# Designing a nanobody against the Pam3 baseplate plug gp18

The target is the cyanophage baseplate Pam3 plug gp18 domain-containing protein.

Target sequence: MQEISLSPSLSQKVYVSLGGQNCAIKLHQRSTGFYIDLYVDDAAIMQGVLCLNCIYLVRYKYLGFKGDLIFVDTKGDADPVYDEIGTRFKLYYASSDEVGR

Starting nanobody, numbered sequentially along the chain: QVQLVETGGGLVQAGGSLRLSCAASGNLEYAILIGWFRQAPGKQRELVAAILGKTFEAYADSVKGRFTISRDNTKGSVYLQMNSLKPEDTAVYYCAADTEEGPRYGYRYWGRGTQVTVSS

The two are predicted to dock like this:
Amino acid sequence: MQEISLSPSLSQKVYVSLGGQNCAIKLHQRSTGFYIDLYVDDAAIMQGVLCLNCIYLVRYKYLGFKGDLIFVDTKGDADPVYDEIGTRFKLYYASSDEVGR
Amino acid sequence: QVQLVETGGGLVQAGGSLRLSCAASGNLEYAILIGWFRQAPGKQRELVAAILGKTFEAYADSVKGRFTISRDNTKGSVYLQMNSLKPEDTAVYYCAADTEEGPRYGYRYWGRGTQVTVSS
């Protein structure tokens, strides 16, 4: 898996190449949880998806994303919160071969 | 339902080694999320090591270079090799997994734990 570098922030947007895909990732802290938007070549793949610990974020091949994304709590079993993003809660890209889709 | 059972805990001298095993009543063949956690008295349960997907391994900073998580492909069992043990490693150790195809629930199933005590 490839780690996607993030900073502790209430919101951020990062550009990254993932499996040959030109991606934009938007992250937002809300009162109800931590959320992700994903774009490939400026087309939305998904928007407003709740981030949970160790749960694939895209999940479905029909969305057209090659691979998947997953947040991992490196210290416990908590869901991502903005103030420890990138340090404790790390985002990983898993290739299609790694997820078996 | 899946039941996880940890074995291999016990009393060991500082500098010694132990190997923990995690077996499932079901089959761990398709599990792509497996972890070892530990909890000392009065402390929060913390991650020790995890396997995610086929090859990704994560370790707590406090155990890097001393502990190794591994998987037996033929038995569907998971192991934690603990070397150079220190008194601060004293805790109850838990195996946790999601045995479903893909992690849909995170660490859904937890064992009852096995005690590891490291004497100085």

All structures here are predicted, and every statement about binding is computed from their interfaces rather than measured.

## CDR2 and its neighbouring loops

The first design mutates the binder's Ala58 to Ile and Arg108 to Ser, and predicted affinity is higher. In CDR2, Ala58 has no lasting contact, whereas the longer Ile reaches target Thr74. Position 108, in CDR3, stays clear of the target. The pose shifts, bringing binder Leu52 against target Val72 and Tyr92 and separating binder Arg104 from the similarly charged target Arg59, although some CDR3 packing is lost. Better nonpolar packing may explain the gain. Both mutations are carried forward.

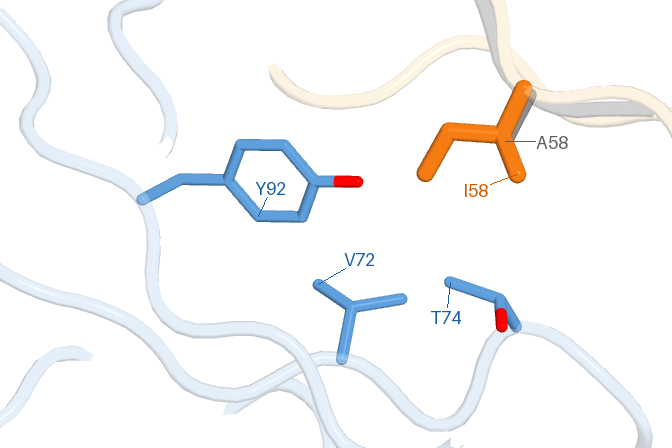
Ala58 to Ile near target Val72, Thr74 and Tyr92, with the old side chain gray, the new one orange and target residues blue. Dashes in these pictures mark polar contacts in a single prediction; the discussion ignores those that don't recur across predictions.

Mutating Leu52 to Gln and Asp98 to Asn lowers predicted affinity against the best design so far. Leu52 lies on a hydrophobic patch of target Met1, Ile70, Val72 and Tyr92. In a shifted pose, Gln keeps only Met1 and hydrogen bonds to target Tyr56 and the Glu98 backbone. In CDR3, Asn98 retains the contact with target Cys54 and adds a hydrogen bond to its backbone. The new polar bonds apparently do not repay the lost packing, and neither mutation is kept.

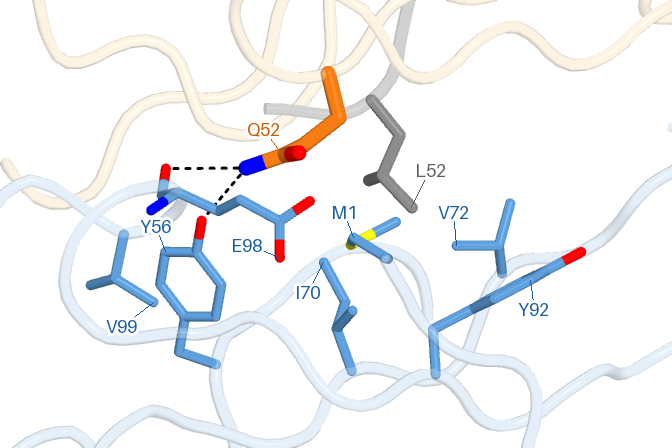
Leu52 to Gln among target Met1, Tyr56, Ile70, Val72, Tyr92 and Glu98.

With Leu33 to Tyr and Tyr105 to Met, predicted affinity is much lower. Tyr33 in CDR1 still touches target Cys54, as Leu does. In CDR3, the ring of Tyr105 rests against target Ile55 and Arg59, while Met finds no stable partner. Binder Ile32, Lys54 and Ile58 also lose contacts, so either a bulkier residue 33 or the missing ring could be disturbing the fit. The pair is dropped.

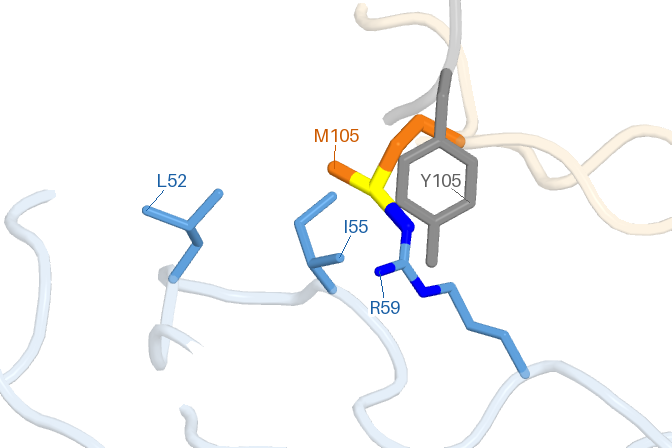
Tyr105 to Met near target Leu52, Ile55 and Arg59, with the old binder laid onto the new pose.

Gly53 to Val and Phe56 to Tyr, both in CDR2, give higher predicted affinity. Glycine, lacking a side chain, only grazes target Met1, but Val sits against both Met1 and Glu98. The binder's Tyr56 keeps the ring contacts with target Met1 and Tyr92, and its Ile32 gains target Ile55 and Ile70. Filling the space at 53 is a plausible cause, though the new hydroxyl at 56 may contribute. This becomes the best design so far.

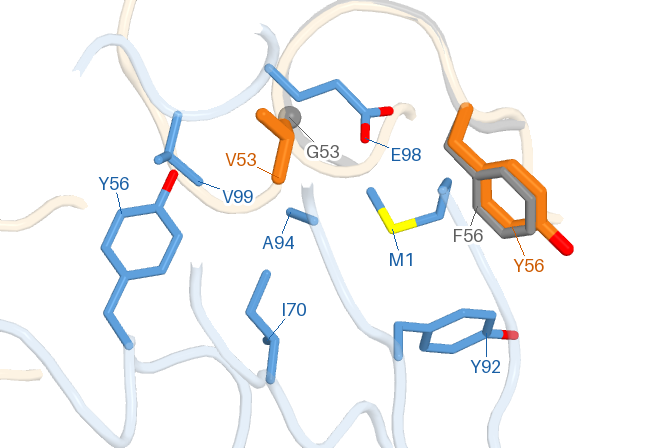
Gly53 to Val and Phe56 to Tyr beside target Met1, Tyr92 and Glu98.

## The surface around target Cys54 and Ile70

Next come Ile32 to Met and Ile58 to Val, for which predicted affinity is far lower. Ile32 in CDR1 nestles among target Cys54, Ile55, Tyr56 and Ile70, whereas flexible Met merely brushes Tyr56 and Val99. Val58, one carbon shorter than Ile, hardly reaches target Thr74 and Tyr92. Both sites seem to need a close fit, and both isoleucines stay.

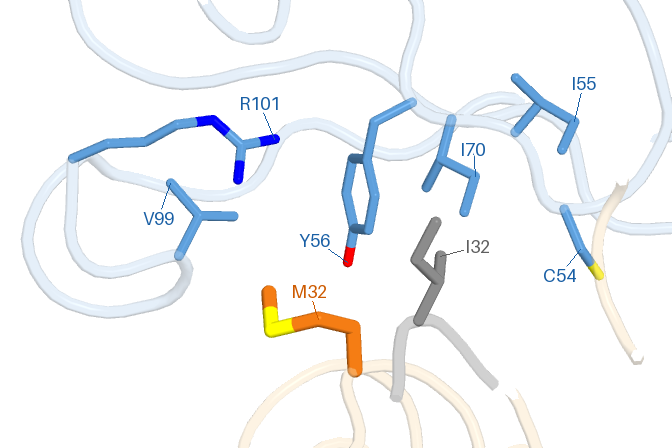
Ile32 to Met near target Cys54, Ile55, Tyr56, Ile70 and Val99.

Leu33 to Gly with Leu52 to Ile also makes predicted affinity much lower. Removing the side chain at 33 leaves little against target Cys54. Ile52 holds target Met1 and Val72 but loses Ile70 and Tyr92. Leu and Ile have the same atoms, but Ile branches nearer the backbone, which probably limits its reach across this patch. Neither mutation is retained.

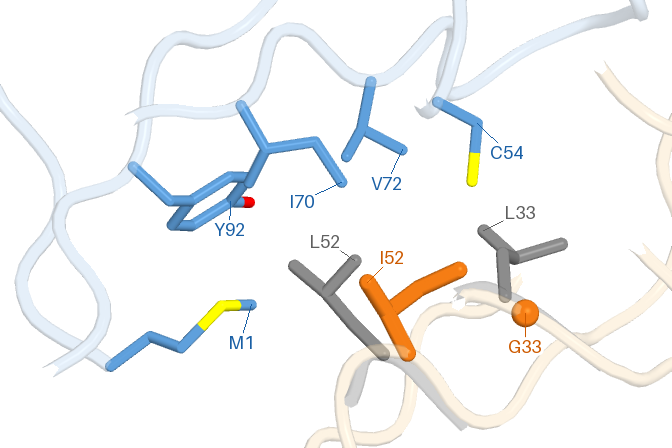
Leu52 to Ile and Leu33 to Gly with target Met1, Cys54, Ile70, Val72 and Tyr92.

## CDR2 and CDR3 across the target face

When the binder's Lys54 goes to Tyr and Tyr105 to Ser, predicted affinity drops sharply. In the best design so far, Lys54 hydrogen bonds to the backbone of target Asp97 and lies along Glu98, in a short acidic helix that should suit a positive side chain. Tyr removes that charge, and Ser removes the ring that covers target Ile55 and Arg59. The variant cannot be placed reliably on the target, so its contacts are unknown, and it is set aside.

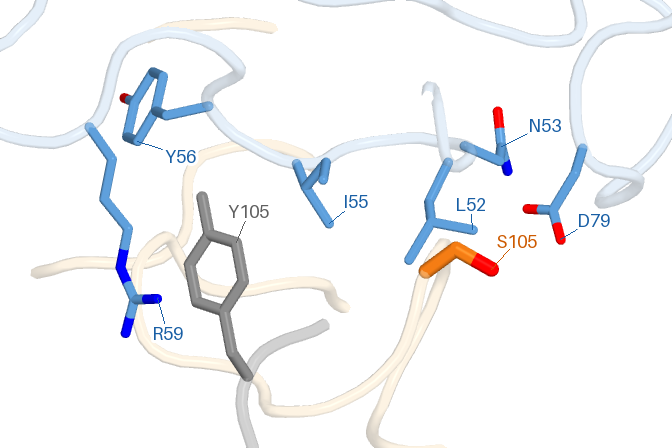
Tyr105 to Ser near target Ile55 and Arg59, with the variant laid onto the earlier design's pose.

Predicted affinity is lower for Leu52 to Ile combined with Val53 to Ile. Ile52 again gives up target Ile70 and Tyr92. The larger Ile53 adds target Tyr56 and Ile70, but binder Lys54 loses its hold on the acidic helix. Extra contact at one position may come at its neighbour's expense, and the best design so far stands.

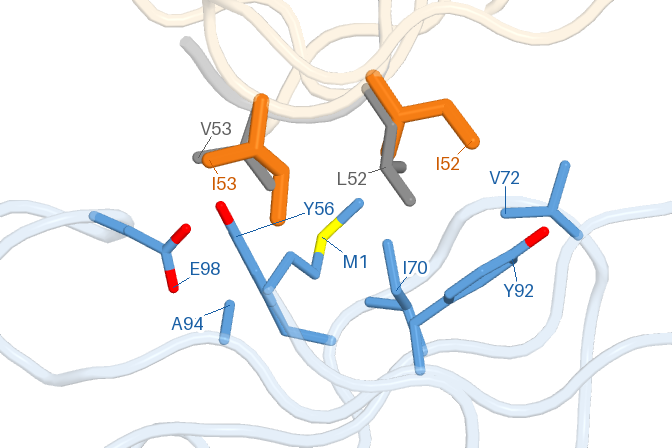
Val53 to Ile and Leu52 to Ile with target Met1, Tyr56, Ile70, Val72, Tyr92 and Glu98.

The design with Leu33 to Gly and Gly106 to Ser has far lower predicted affinity. Leu33 normally covers target Cys54, and Gly106 in CDR3 just skims target Ile55. No dependable pose emerges to explain the result. Both designs containing Gly33 fare badly, which suggests that the leucine matters, though each carries a second mutation. This pair is discarded too.

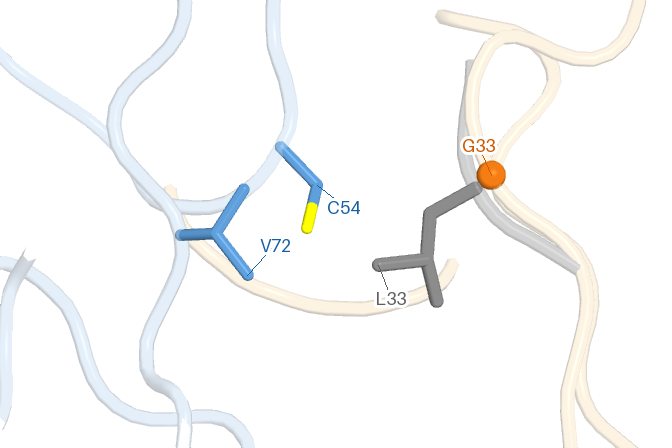
Leu33 to Gly near target Cys54 and Val72, with the variant laid onto the earlier design's pose.

Leu52 to Tyr together with Gly106 to Arg lowers predicted affinity greatly. The modelled placement is again too uncertain to give contacts. Tyr might crowd the hydrophobic patch that Leu52 occupies, or Arg might not fit beside target Ile55. Leu52 and Gly106 remain.

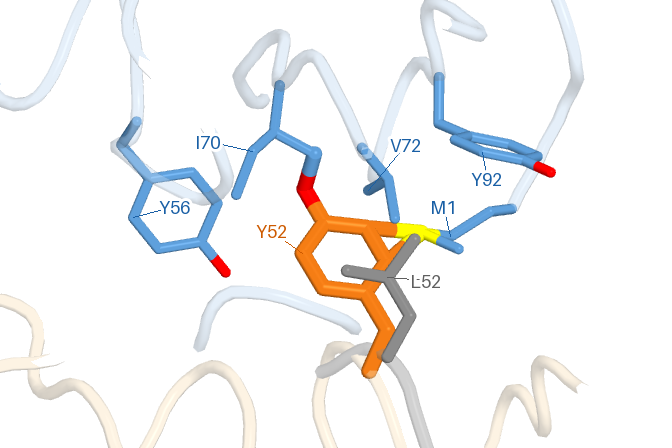
Leu52 to Tyr with target Met1, Tyr56, Ile70, Val72 and Tyr92.

Mutating the binder's Lys54 to Arg and Asp98 to Met leaves predicted affinity about the same. Arg keeps the positive charge and hydrogen bonds to the backbones of target Asp97 and Glu98. Met98 touches target Cys54 just as Asp does, suggesting that this contact needs no charge. With no clear gain, the best design so far is unchanged.

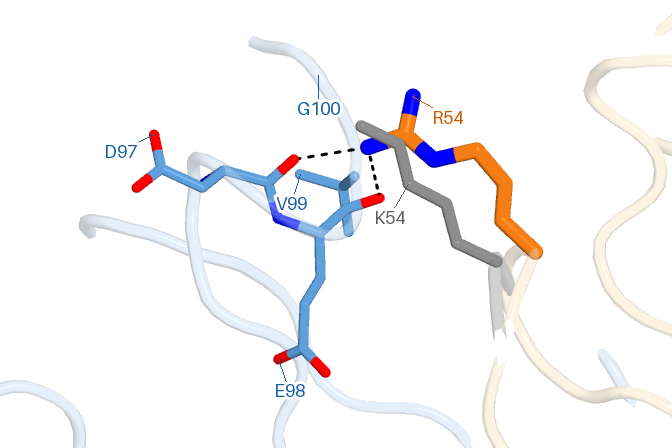
Lys54 to Arg beside target Asp97, Glu98 and Val99.

## Side chains facing target Met1, Cys54 and Tyr56

For Ile32 to Phe and Val53 to Ile, predicted affinity is much lower. Phe32 keeps only target Tyr56, losing Cys54, Ile55 and Ile70, probably because a flat ring cannot settle where Ile does. Ile53 adds target Tyr56. Elsewhere, the salt bridge from the binder's framework Arg45 to target Asp77 disappears, and binder Arg104 again approaches target Arg59. Neither mutation is adopted.

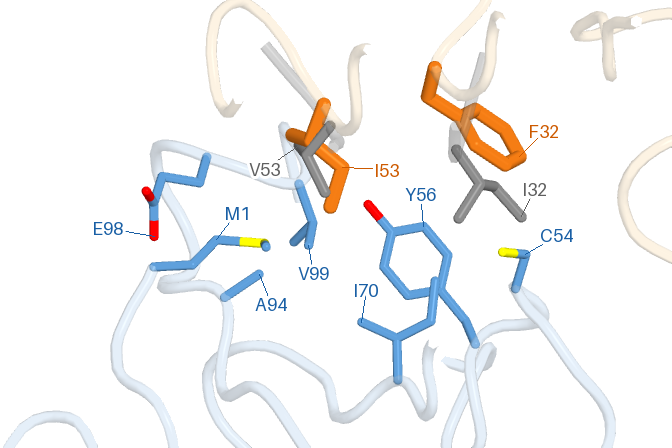
Val53 to Ile and Ile32 to Phe near target Met1, Cys54, Tyr56, Ile70 and Glu98.

Leu52 to Phe and Gly106 to Pro yield lower predicted affinity. Phe touches the same target residues as Leu, and Pro makes fuller contact with target Ile55 than Gly does. However, binder Ile32 loses target Ile55 and Ile70, and binder Ile58 trades target Tyr92 for Val72. The added bulk may displace well-seated neighbours, and the design is not kept.

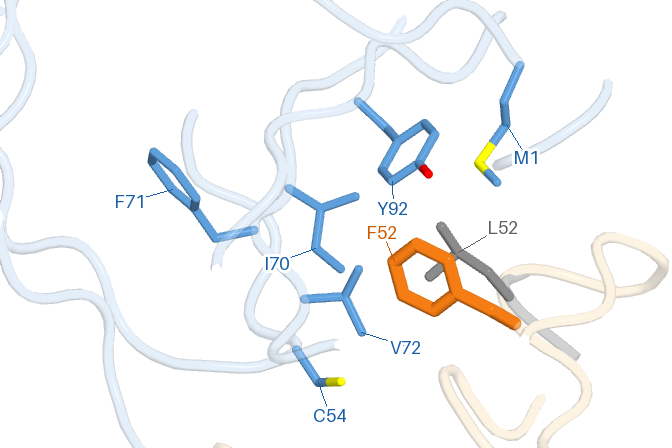
Leu52 to Phe among target Met1, Ile70, Val72 and Tyr92.

With the binder's Val53 to Ile and Tyr56 to Val, predicted affinity is again lower. Val56 still meets target Met1 and Tyr92, though it offers less surface than a ring. Ile53 reaches target Tyr56, while binder Lys54 lets go of Asp97 and Glu98. Every design with Ile53 falls behind, hinting that Val is the better size, but Ile53 is never tried alone. Both mutations are dropped.

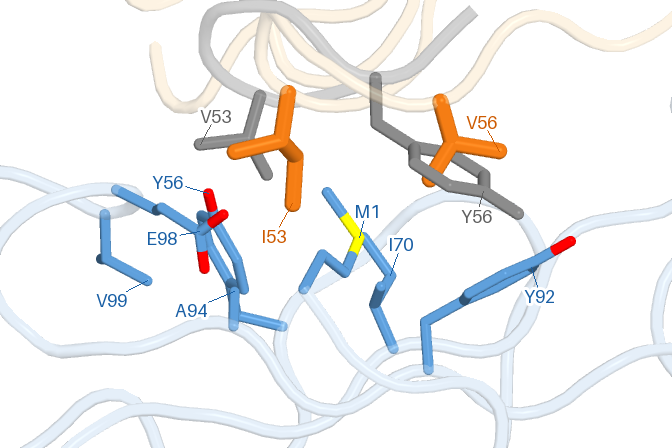
Val53 to Ile and Tyr56 to Val near target Met1, Tyr92 and Glu98.

The CDR3 mutations Asp98 to Gln and Tyr105 to Phe leave predicted affinity essentially unchanged. Gln98 maintains the contact with target Cys54. Phe105 leaves target Ile55 and Arg59 for target Leu52, and the binder's Arg45 loses its salt bridge. Those contacts therefore seem replaceable, and a ring at 105 may matter more than its exact partners. The best design so far stays in place.

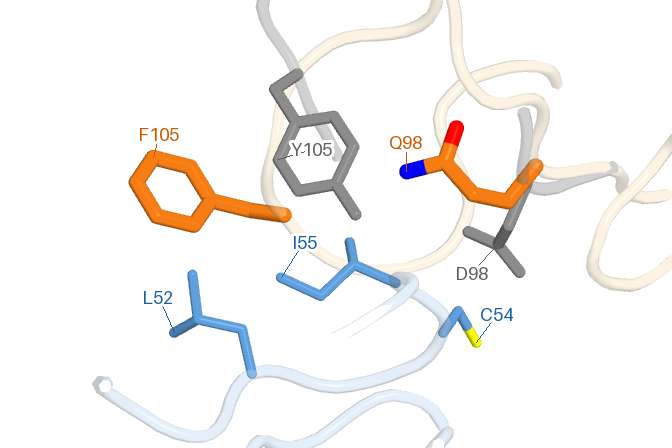
Tyr105 to Phe and Asp98 to Gln near target Leu52, Cys54 and Ile55, with the old binder laid onto the new pose.

Changing the binder's Ile32 to Leu and Tyr56 to Trp makes predicted affinity far lower. Leu32 still touches target Cys54, Ile55, Tyr56 and Ile70, and Trp56 still touches Met1 and Tyr92. Binder Ile58 gains target Val72, while framework Trp110 loses target Asp77. These contacts do not explain so large a drop, and the mutations are not kept.

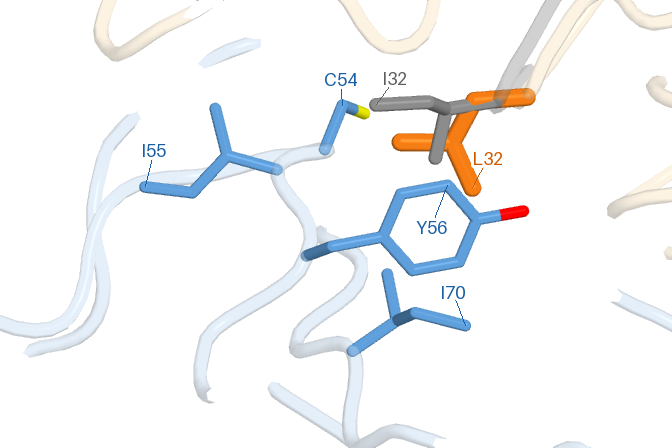
Ile32 to Leu among target Cys54, Ile55, Tyr56 and Ile70.

## The whole interface

The best design overall carries Gly53 to Val, Phe56 to Tyr, Ala58 to Ile and Arg108 to Ser. Its interface is modelled with confidence, and its predicted affinity is far higher than that of the starting nanobody.

Final sequence: QVQLVETGGGLVQAGGSLRLSCAASGNLEYAILIGWFRQAPGKQRELVAAILVKTYEIYADSVKGRFTISRDNTKGSVYLQMNSLKPEDTAVYYCAADTEEGPRYGYSYWGRGTQVTVSS

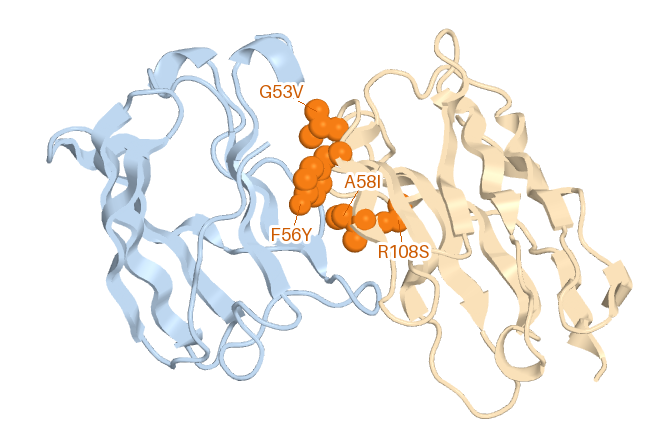
The final complex, with the target pale blue, the binder pale orange and side chains that differ from the start as orange spheres.

Because mutations come in pairs, preferences at single positions are inferences. The predictions favor closely fitted hydrophobic side chains at the centre. Binder Ile32 and Leu33 cover the region around target Cys54, and Leu52 spans target Met1, Ile70, Val72 and Tyr92. Val53, Tyr56 and Ile58 extend that packing to target Glu98, Tyr92 and Thr74.

Around this core, the predictions favor Lys or Arg at binder position 54, facing the acidic helix, and an aromatic ring at 105. Binder position 98 accepts Asp, Met or Gln. The framework residues Phe37, Arg45, Leu47 and Trp110, never mutated here, hold the target loop from Thr74 to Asp77.

The predictions argue against replacing binder Ile32, Leu33 or Leu52, even with similar residues, and against enlarging Val53 or Gly106, shortening Ile58, or putting Val or Trp at 56. Added bulk and new hydrogen bonds are best avoided where they cost the existing hydrophobic fit.